User: What is the target here, and which part of it does the binder sit on?

Advisor: It is a winged helix DNA-binding domain-containing protein from Bacteroidota, and the sequence may be one domain of it. The site joins helix residues (Lys52, Val53, Lys75, Asp76, Asp79, Ala80, Glu83) to loop residues (Asp4 to Ile8, Asn54, Tyr55). It therefore offers a small greasy patch beside lysines and a strongly acidic helix. The structures are models, and whether each change strengthens, weakens or preserves binding is likewise computed, not measured.

User: These are the starting sequences, numbered sequentially along each chain. The binder is a nanobody.
Target: MFKDLNPILHSQLRLTIISFLVSNGKSDFNKLKEISNATSGNISVQLKKLEKVNYISITKGFLNNYQHTSIEITKDGIDAFEEYVNAIKQYLK
Starting binder: QVQLVESGGGLVQAEGSLRLSCLVSGDVSSILEMGWYRQAPGKQREFVARILFSGTISYADSVRGRFTISKDNSKKTLYLQMGSLQPEDTAVYYCRLVSDDQYWGQGTQVTVSS

Co-folded model of the target and the binder:
Amino acid sequence: MFKDLNPILHSQLRLTIISFLVSNGKSDFNKLKEISNATSGNISVQLKKLEKVNYISITKGFLNNYQHTSIEITKDGIDAFEEYVNAIKQYLK
Amino acid sequence: QVQLVESGGGLVQAEGSLRLSCLVSGDVSSILEMGWYRQAPGKQREFVARILFSGTISYADSVRGRFTISKDNSKKTLYLQMGSLQPEDTAVYYCRLVSDDQYWGQGTQVTVSS
């Protein structure tokens, strides 16, 4: 039986972000933009979607008078990613 | 406008049982999680039990074997059957629903006396 896929994670960009964060625990805005090859605006929108459901935690501040945005995966995010991975296995032969 | 209303809390003696209900109202698409959390006085809110998008059920270690989570989609209701209750289970119990955002109920008080 094919399982439904979590629509928050069924997005190339959001899946990329979550997958990277699961491996690294935390990151920052510029690193996520680099690894995803996406625009700043698009990353910002996707991060907000992930934050609203508590899959990530976003902390904004300043480093040497420049804005710095730190992003960390939550336990909810880790568990959701693992669930997504298990669901996608039903689409493999 | 998703609203969650918990009920079924109250005072019960140790080793007793209670069944909590959480009625979901409003239009909800793509439910990612329905769960129960609790907060005792002076403590942080903690996870109790949840049903994930896949149907996977998880319990906190402290309640495993004593509590059972279930849902009735036709009644749009989430349940928590609590058995073998102990004084340390005393808390306000909150229903949580995750979809495109997080939604919380106002909570229902559970008090377990010796």
The first change is p.Ser54Gly, in CDR2. Ser54 of the binder packs on target Glu83 and hydrogen-bonds to it through both backbone and side chain. Does predicted binding go down?

Advisor: No, it is predicted to go up, so Gly54 joins the template. The backbone hydrogen bond to Glu83 stays while the side-chain contacts go. Binder Leu32 now reaches Val53, Leu52 reaches Asp79, and Gly55 adds a backbone hydrogen bond to Glu83. Possibly the smaller residue lets its neighbours settle closer.

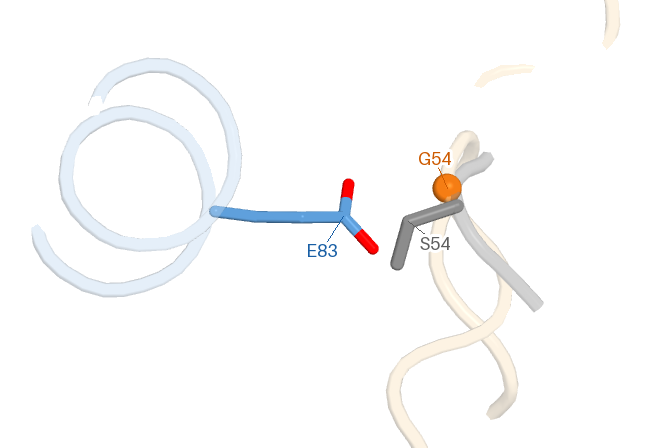
p.Ser54Gly beside target Glu83, with the old side chain in gray, the new residue in orange and the target in blue. Only one of the repeated predictions is pictured each time, with dashes for its possible hydrogen bonds; only those that persist from model to model count as bonds in the text.

User: Next is p.Glu33Tyr in CDR1. Glu33 sits close to target Asp76, and both are negative. Is this version a better binder than the template?

Advisor: No, it is predicted to be a much poorer one, and the template keeps Glu33. The model gives no reliable placement, so there are no new contacts to read. Tyrosine removes the like charge but is far bulkier, which may be what the site cannot accommodate.

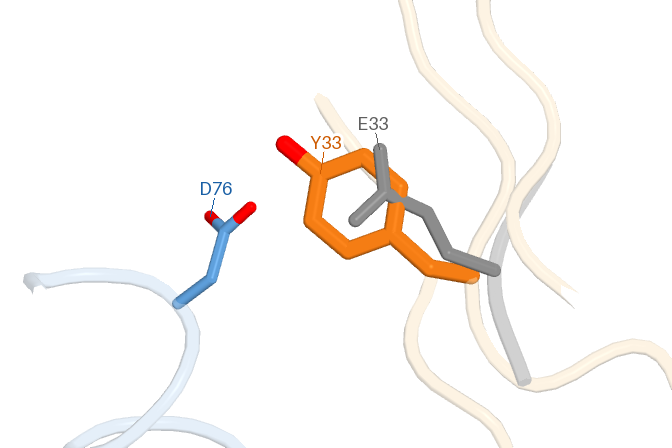
p.Glu33Tyr near target Asp76.

User: Now p.Leu52Lys in CDR2. Leu52 packs on target Asp79 and Glu83. Does the change leave the binder binding better or worse than the template?

Advisor: Much worse, by prediction, so Leu52 stays. Again the pose is too uncertain to interpret. Lysine could in principle pair with the acids, but burying its charge where a greasy side chain sits may cost more.

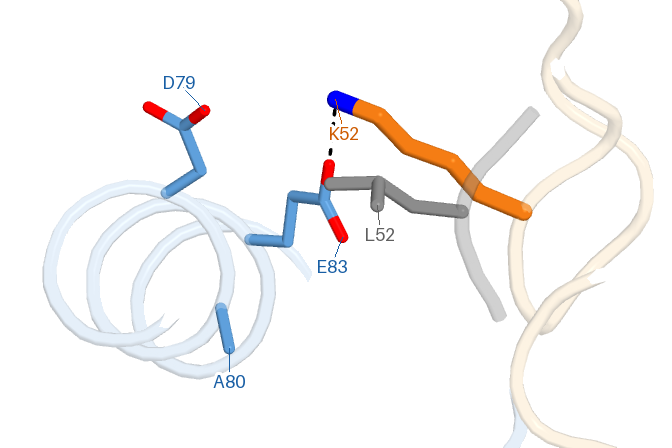
p.Leu52Lys near target Asp79, Ala80 and Glu83.

User: Take p.Arg50Tyr, also in CDR2. Arg50 forms salt bridges with target Asp76 and Asp79 and packs on Asp79, but it also lies near the positive Lys75. How does the change alter recognition of the target?

Advisor: Recognition is predicted to improve, and Tyr50 enters the template. Tyr50 hydrogen-bonds to Lys75, Asp76 and Asp79 and still packs on Asp79. Binder Phe47 now packs on Lys75, and Ser58 hydrogen-bonds to it. A neutral, polar aromatic probably suits this mix of charges better than a second positive charge beside the lysine.

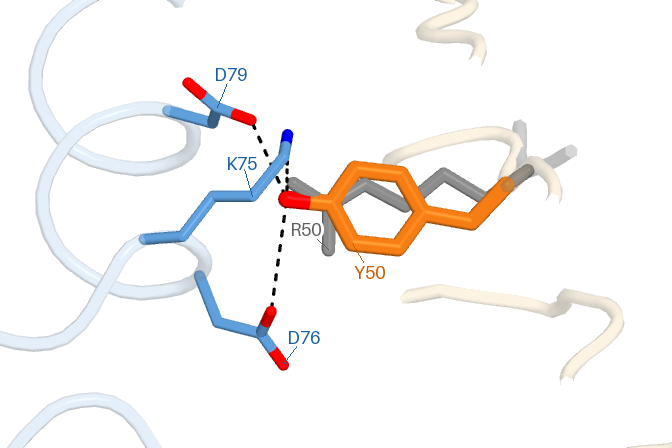
p.Arg50Tyr among target Lys75, Asp76 and Asp79.

User: In CDR3, consider p.Val98Phe. Val98 packs on target Val53. Does predicted binding drop?

Advisor: Yes, it is expected to drop a great deal, and Val98 remains. Phe98 packs on both Val53 and Asn54, and binder Asp100 gains a backbone hydrogen bond to Lys52, while Gln102 loses its packing on Asn54. The contact list alone does not explain so large a loss; the extra bulk may strain the fit.

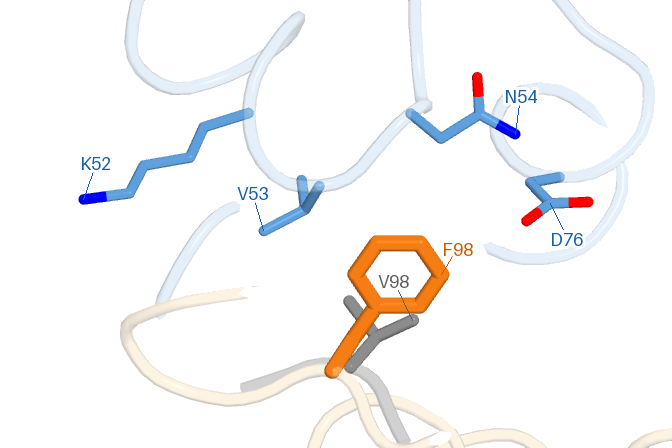
p.Val98Phe near target Lys52, Val53, Asn54 and Asp76.

User: The next design is p.Tyr50Arg/p.Phe53Tyr, both in CDR2. Tyr50 has the contacts just described, and Phe53 packs on target Asp4, Leu5, Asn6 and Pro7. Is the double version a better binder than the template?

Advisor: No, it is a much poorer binder by prediction, and neither change is kept. Arg50 regains the salt bridges with Asp76 and Asp79, but the contacts of Phe47 and Ser58 with Lys75 vanish. Tyr53 packs on the same four residues as Phe53. Losing the Lys75 contacts may matter, though this pair cannot divide the blame.

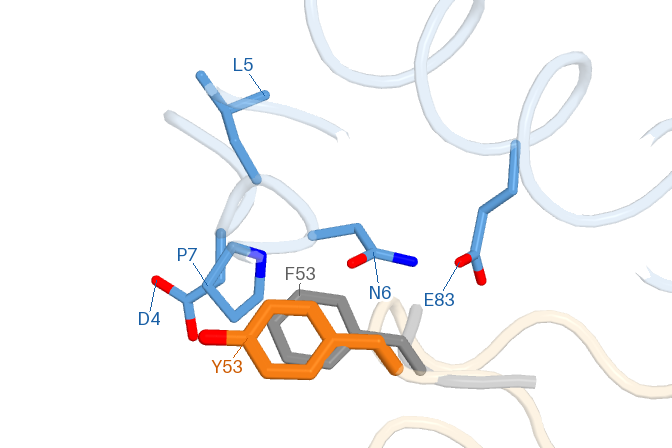
p.Phe53Tyr, from the double change, against target Asp4, Leu5, Asn6, Pro7 and Glu83.

User: Then p.Val98Leu/p.Ser99Glu in CDR3. Val98 packs on target Val53, which Ser99 only grazes. Does the pair leave binding better or worse than the template?

Advisor: Much worse, according to the predictions, so both original residues stay. No dependable pose emerges. A larger residue at 98 and a new negative charge at 99 arrive together, and either could be responsible.

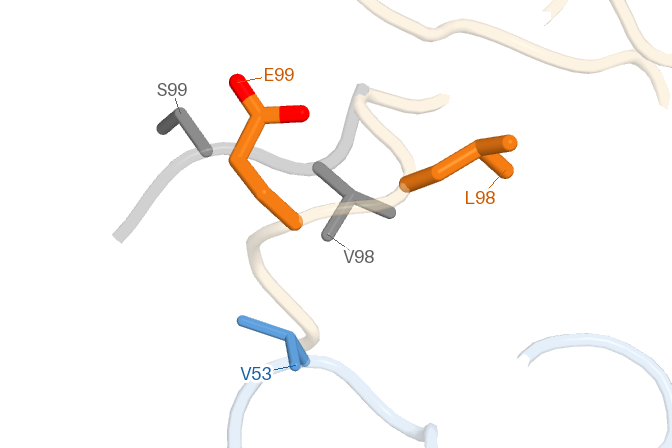
p.Val98Leu/p.Ser99Glu laid onto the earlier design's pose, near target Val53.

User: What about p.Leu52Val? In the template, Leu52 packs on target Asp79 and Glu83. How does the change alter recognition?

Advisor: Recognition is predicted to worsen greatly, and Leu52 stays. Val52 still packs on Glu83 but no longer on Asp79. The backbone hydrogen bonds from binder residues 54, 55 and 56 to Glu83 also disappear. The shorter side chain probably fills the space less well.

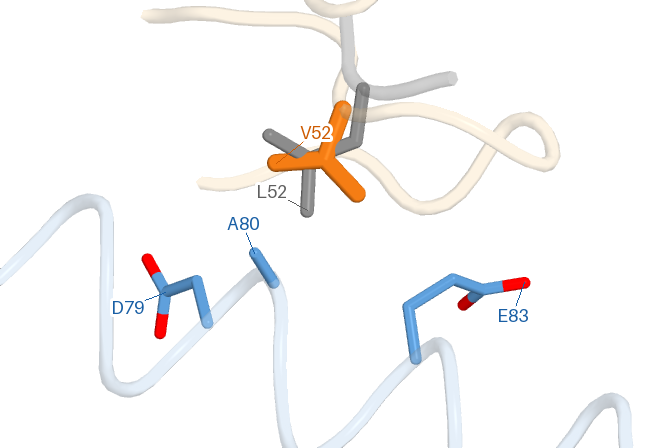
p.Leu52Val near target Asp79, Ala80 and Glu83.

User: Now p.Gln102Tyr in CDR3. The side chain of Gln102 hydrogen-bonds to the backbone of target Lys52, and it packs on Asn54. Is predicted binding going down?

Advisor: Yes, it goes down, and the template keeps Gln102. Tyr102 packs on Lys52 and Asn54, but the hydrogen bond to the Lys52 backbone is gone. The added aromatic surface apparently does not repay that loss.

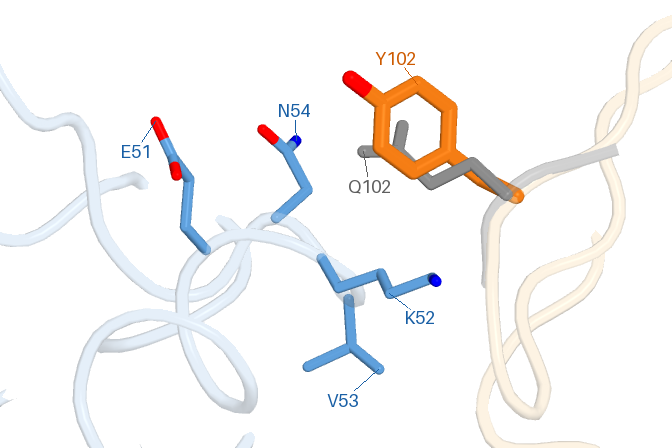
p.Gln102Tyr near target Glu51, Lys52, Val53 and Asn54.

User: Consider p.Tyr50Trp/p.Gly55Asp in CDR2. Tyr50 hydrogen-bonds to target Lys75, Asp76 and Asp79, and the backbone of Gly55 hydrogen-bonds to Glu83. Is this a better binder than the template?

Advisor: No, a far poorer one is predicted, and the template is unchanged. The pose is not trustworthy enough to list contacts. An acid at 55 would sit near the negative Glu83, a plausible problem, but the larger aromatic at 50 may share the fault.

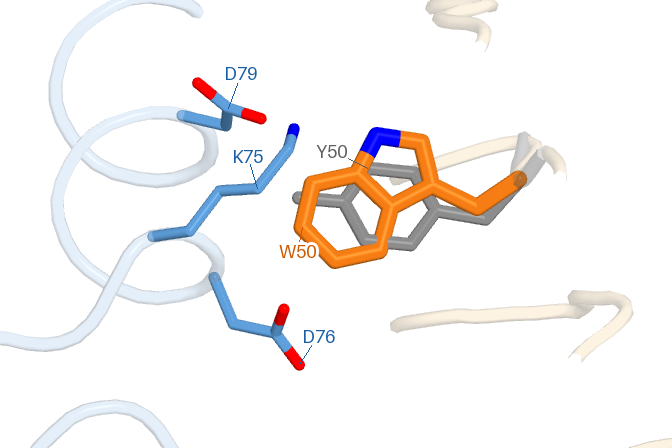
p.Tyr50Trp, from the double change, laid onto the earlier design's pose near target Lys75, Asp76 and Asp79.

User: Next, p.Ser99Met in CDR3, where Ser99 makes only slight contact with target Val53. Does it leave binding better or worse than the template?

Advisor: Better, by prediction, and Met99 is carried forward. Its contact with Val53 is just as slight as serine's, so the modelled interface does not explain the gain.

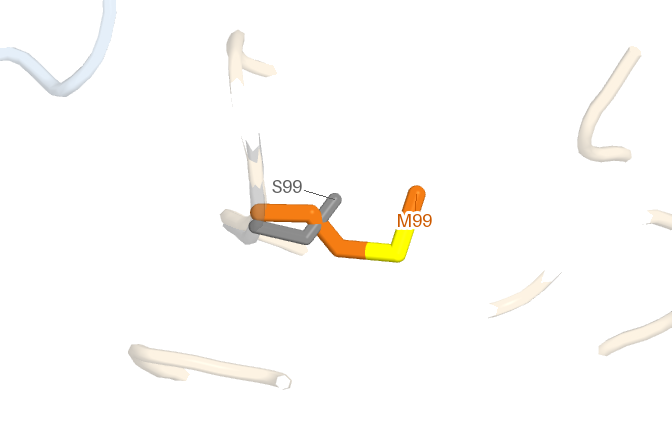
p.Ser99Met, with no target residue close enough to be drawn.

User: Then p.Ser30Val/p.Glu33Ser in CDR1. Ser30 has no steady contact with the target, and Glu33 still sits near the like-charged Asp76. How does the pair alter recognition?

Advisor: Recognition is predicted to improve, and both changes enter the template. Val30 packs on target Pro7, while Ser33 makes no steady contact. The backbones of binder Gln102 and target Lys52 also now hydrogen-bond to each other. New greasy contact and relief from charge repulsion both fit the gain, but the two are not separated.

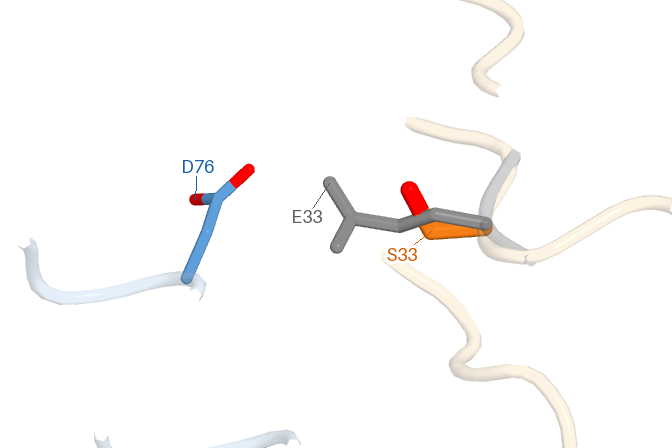
p.Glu33Ser, from the double change, near target Asp76.

User: In CDR3, p.Arg96Tyr replaces an arginine that forms a salt bridge with target Asp76. Does predicted binding fall?

Advisor: Yes, it falls sharply, so Arg96 stays. Tyr96 only brushes Asn54 and Asp76. Gln102 now uses its side chain, rather than its backbone, to hydrogen-bond to the Lys52 backbone. Loss of the charge pairing with Asp76 is the likely reason.

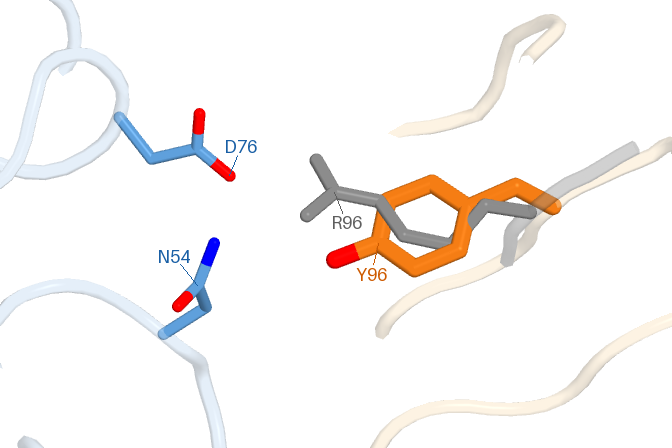
p.Arg96Tyr near target Asn54 and Asp76.

User: Take p.Tyr50Arg alone. In the current template, Tyr50 packs on target Asp76 and Asp79 and hydrogen-bonds to Asp79. Is the arginine version the better binder?

Advisor: No, it is predicted to be the poorer one, and Tyr50 stays. Arg50 packs on Asp76 and forms salt bridges with Asp76 and Asp79, yet Phe47 and Ser58 lose their contacts with Lys75. The gain in charge pairing seems not to offset the weaker hold on that lysine.

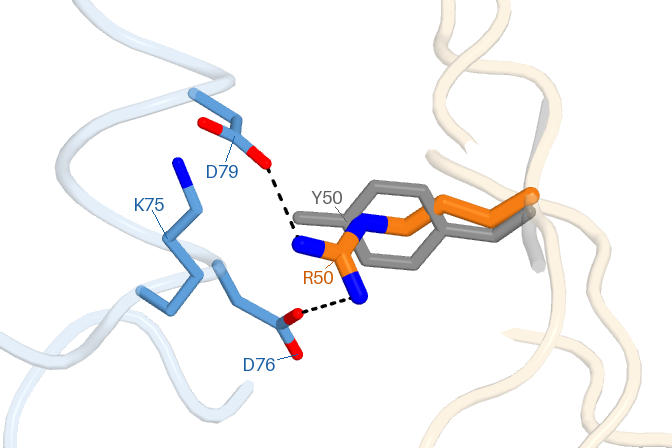
p.Tyr50Arg among target Lys75, Asp76 and Asp79.

User: Now p.Tyr50Phe/p.Ser58Asp in CDR2. Tyr50 has the contacts just given, and Ser58 hydrogen-bonds to target Lys75. Is binding better or worse than with the template?

Advisor: Worse, by prediction, and neither change is kept. Phe50 packs on Lys75 and Asp79 but, without a hydroxyl, cannot keep the hydrogen bond to Asp79. Asp58 gains a salt bridge with Lys75 but lies near the like-charged Asp79. Either drawback could contribute.

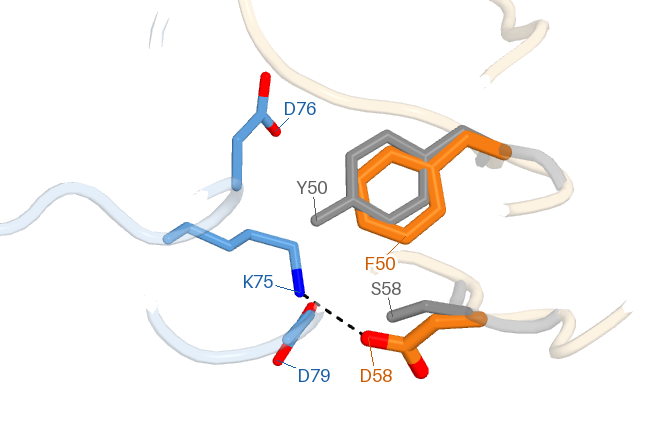
p.Tyr50Phe/p.Ser58Asp among target Lys75, Asp76 and Asp79.

User: Put p.Leu52Lys onto the current template, where Leu52 again packs on target Asp79 and Glu83. How does it alter recognition?

Advisor: Recognition is predicted to worsen, and Leu52 stays. This time the pose is readable: Lys52 packs on the same two acids but forms no recorded salt bridge. Phe53 gains a backbone hydrogen bond to Glu83, while those from Gly55 and Thr56 are lost, as is Tyr50's packing on Asp76. The charge seems to bring no return here.

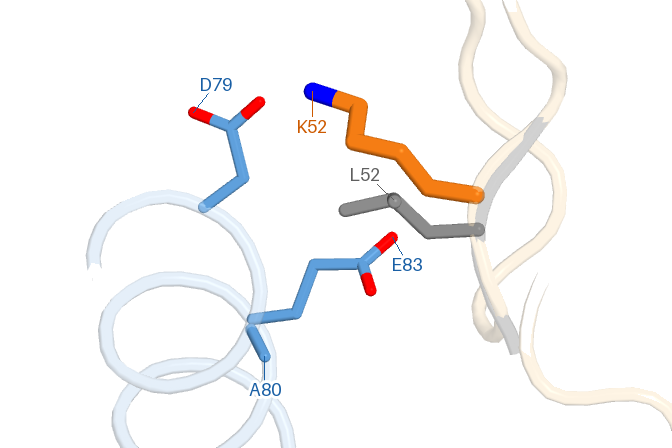
p.Leu52Lys near target Asp79, Ala80 and Glu83, in the later template.

User: And p.Tyr50Arg/p.Phe53Tyr on this template? Tyr50 packs on target Asp76 and Asp79 and hydrogen-bonds to Asp79; Phe53 packs on Asp4, Leu5, Asn6 and Pro7. Does predicted binding go down?

Advisor: Yes, it goes down, and the template stands. Arg50 forms salt bridges with Asp76 and Asp79, but the Lys75 contacts of Phe47 and Ser58 are lost again. Tyr53 keeps all four of Phe53's packing partners. Since Arg50 alone is also predicted to be worse, it probably accounts for at least part of the drop; the effect of Tyr53 remains unclear.

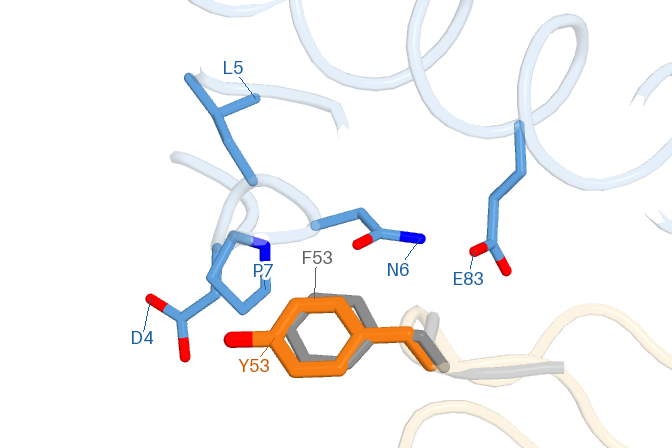
p.Phe53Tyr, from the double change in the later template, near target Asp4, Leu5, Asn6, Pro7 and Glu83.

User: Which design is the overall best?

Advisor: The template as it now stands, carrying p.Ser30Val/p.Glu33Ser/p.Arg50Tyr/p.Ser54Gly/p.Ser99Met. It is predicted to bind far better than the starting binder.
Final binder: QVQLVESGGGLVQAEGSLRLSCLVSGDVSVILSMGWYRQAPGKQREFVAYILFGGTISYADSVRGRFTISKDNSKKTLYLQMGSLQPEDTAVYYCRLVMDDQYWGQGTQVTVSS

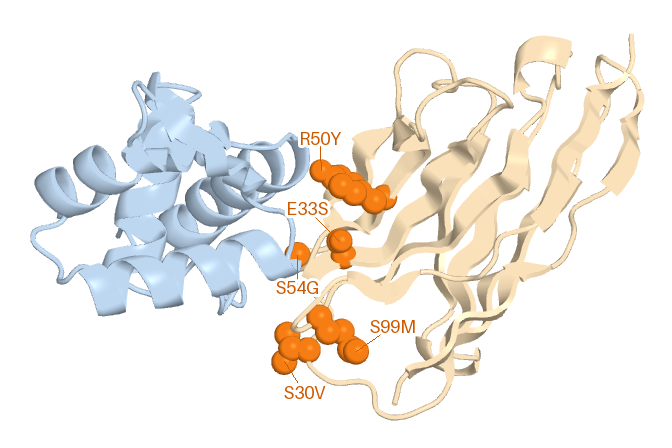
The whole final complex, with the target in pale blue, the binder in pale orange and the side chains that differ from the start as orange spheres.

User: So what does this target want from a binder?

Advisor: The predictions favor greasy side chains of the right size at the patch. Leu52 outdoes both valine and lysine beside Asp79 and Glu83, and Val98 outdoes phenylalanine against Val53; leucine at 98 is tested only together with Glu99. Phe53 covers Asp4 to Pro7, with tyrosine there never tested alone.

Around the charged helix, they favor Tyr50, which works alongside Phe47 and Ser58 at Lys75, over arginine. Phenylalanine and tryptophan at 50 appear only in losing pairs. Arg96 is worth keeping for its salt bridge with Asp76, and Gln102 for its hydrogen bonding to the Lys52 backbone. Asp101, never varied, forms a salt bridge with Lys52.

Near Glu83, glycine at 54 is favored over serine, leaving the backbone to make the hydrogen bond. In CDR1, Val30 and Ser33 help as a pair, while tyrosine at 33 is strongly disfavored. Met99 helps for reasons the contacts do not show.

What to avoid is extra bulk at 33 or 98, a shortened or charged residue at 52, and arginine at 50. New acids near Asp79 or Glu83 also look risky, though they are tested only in combination.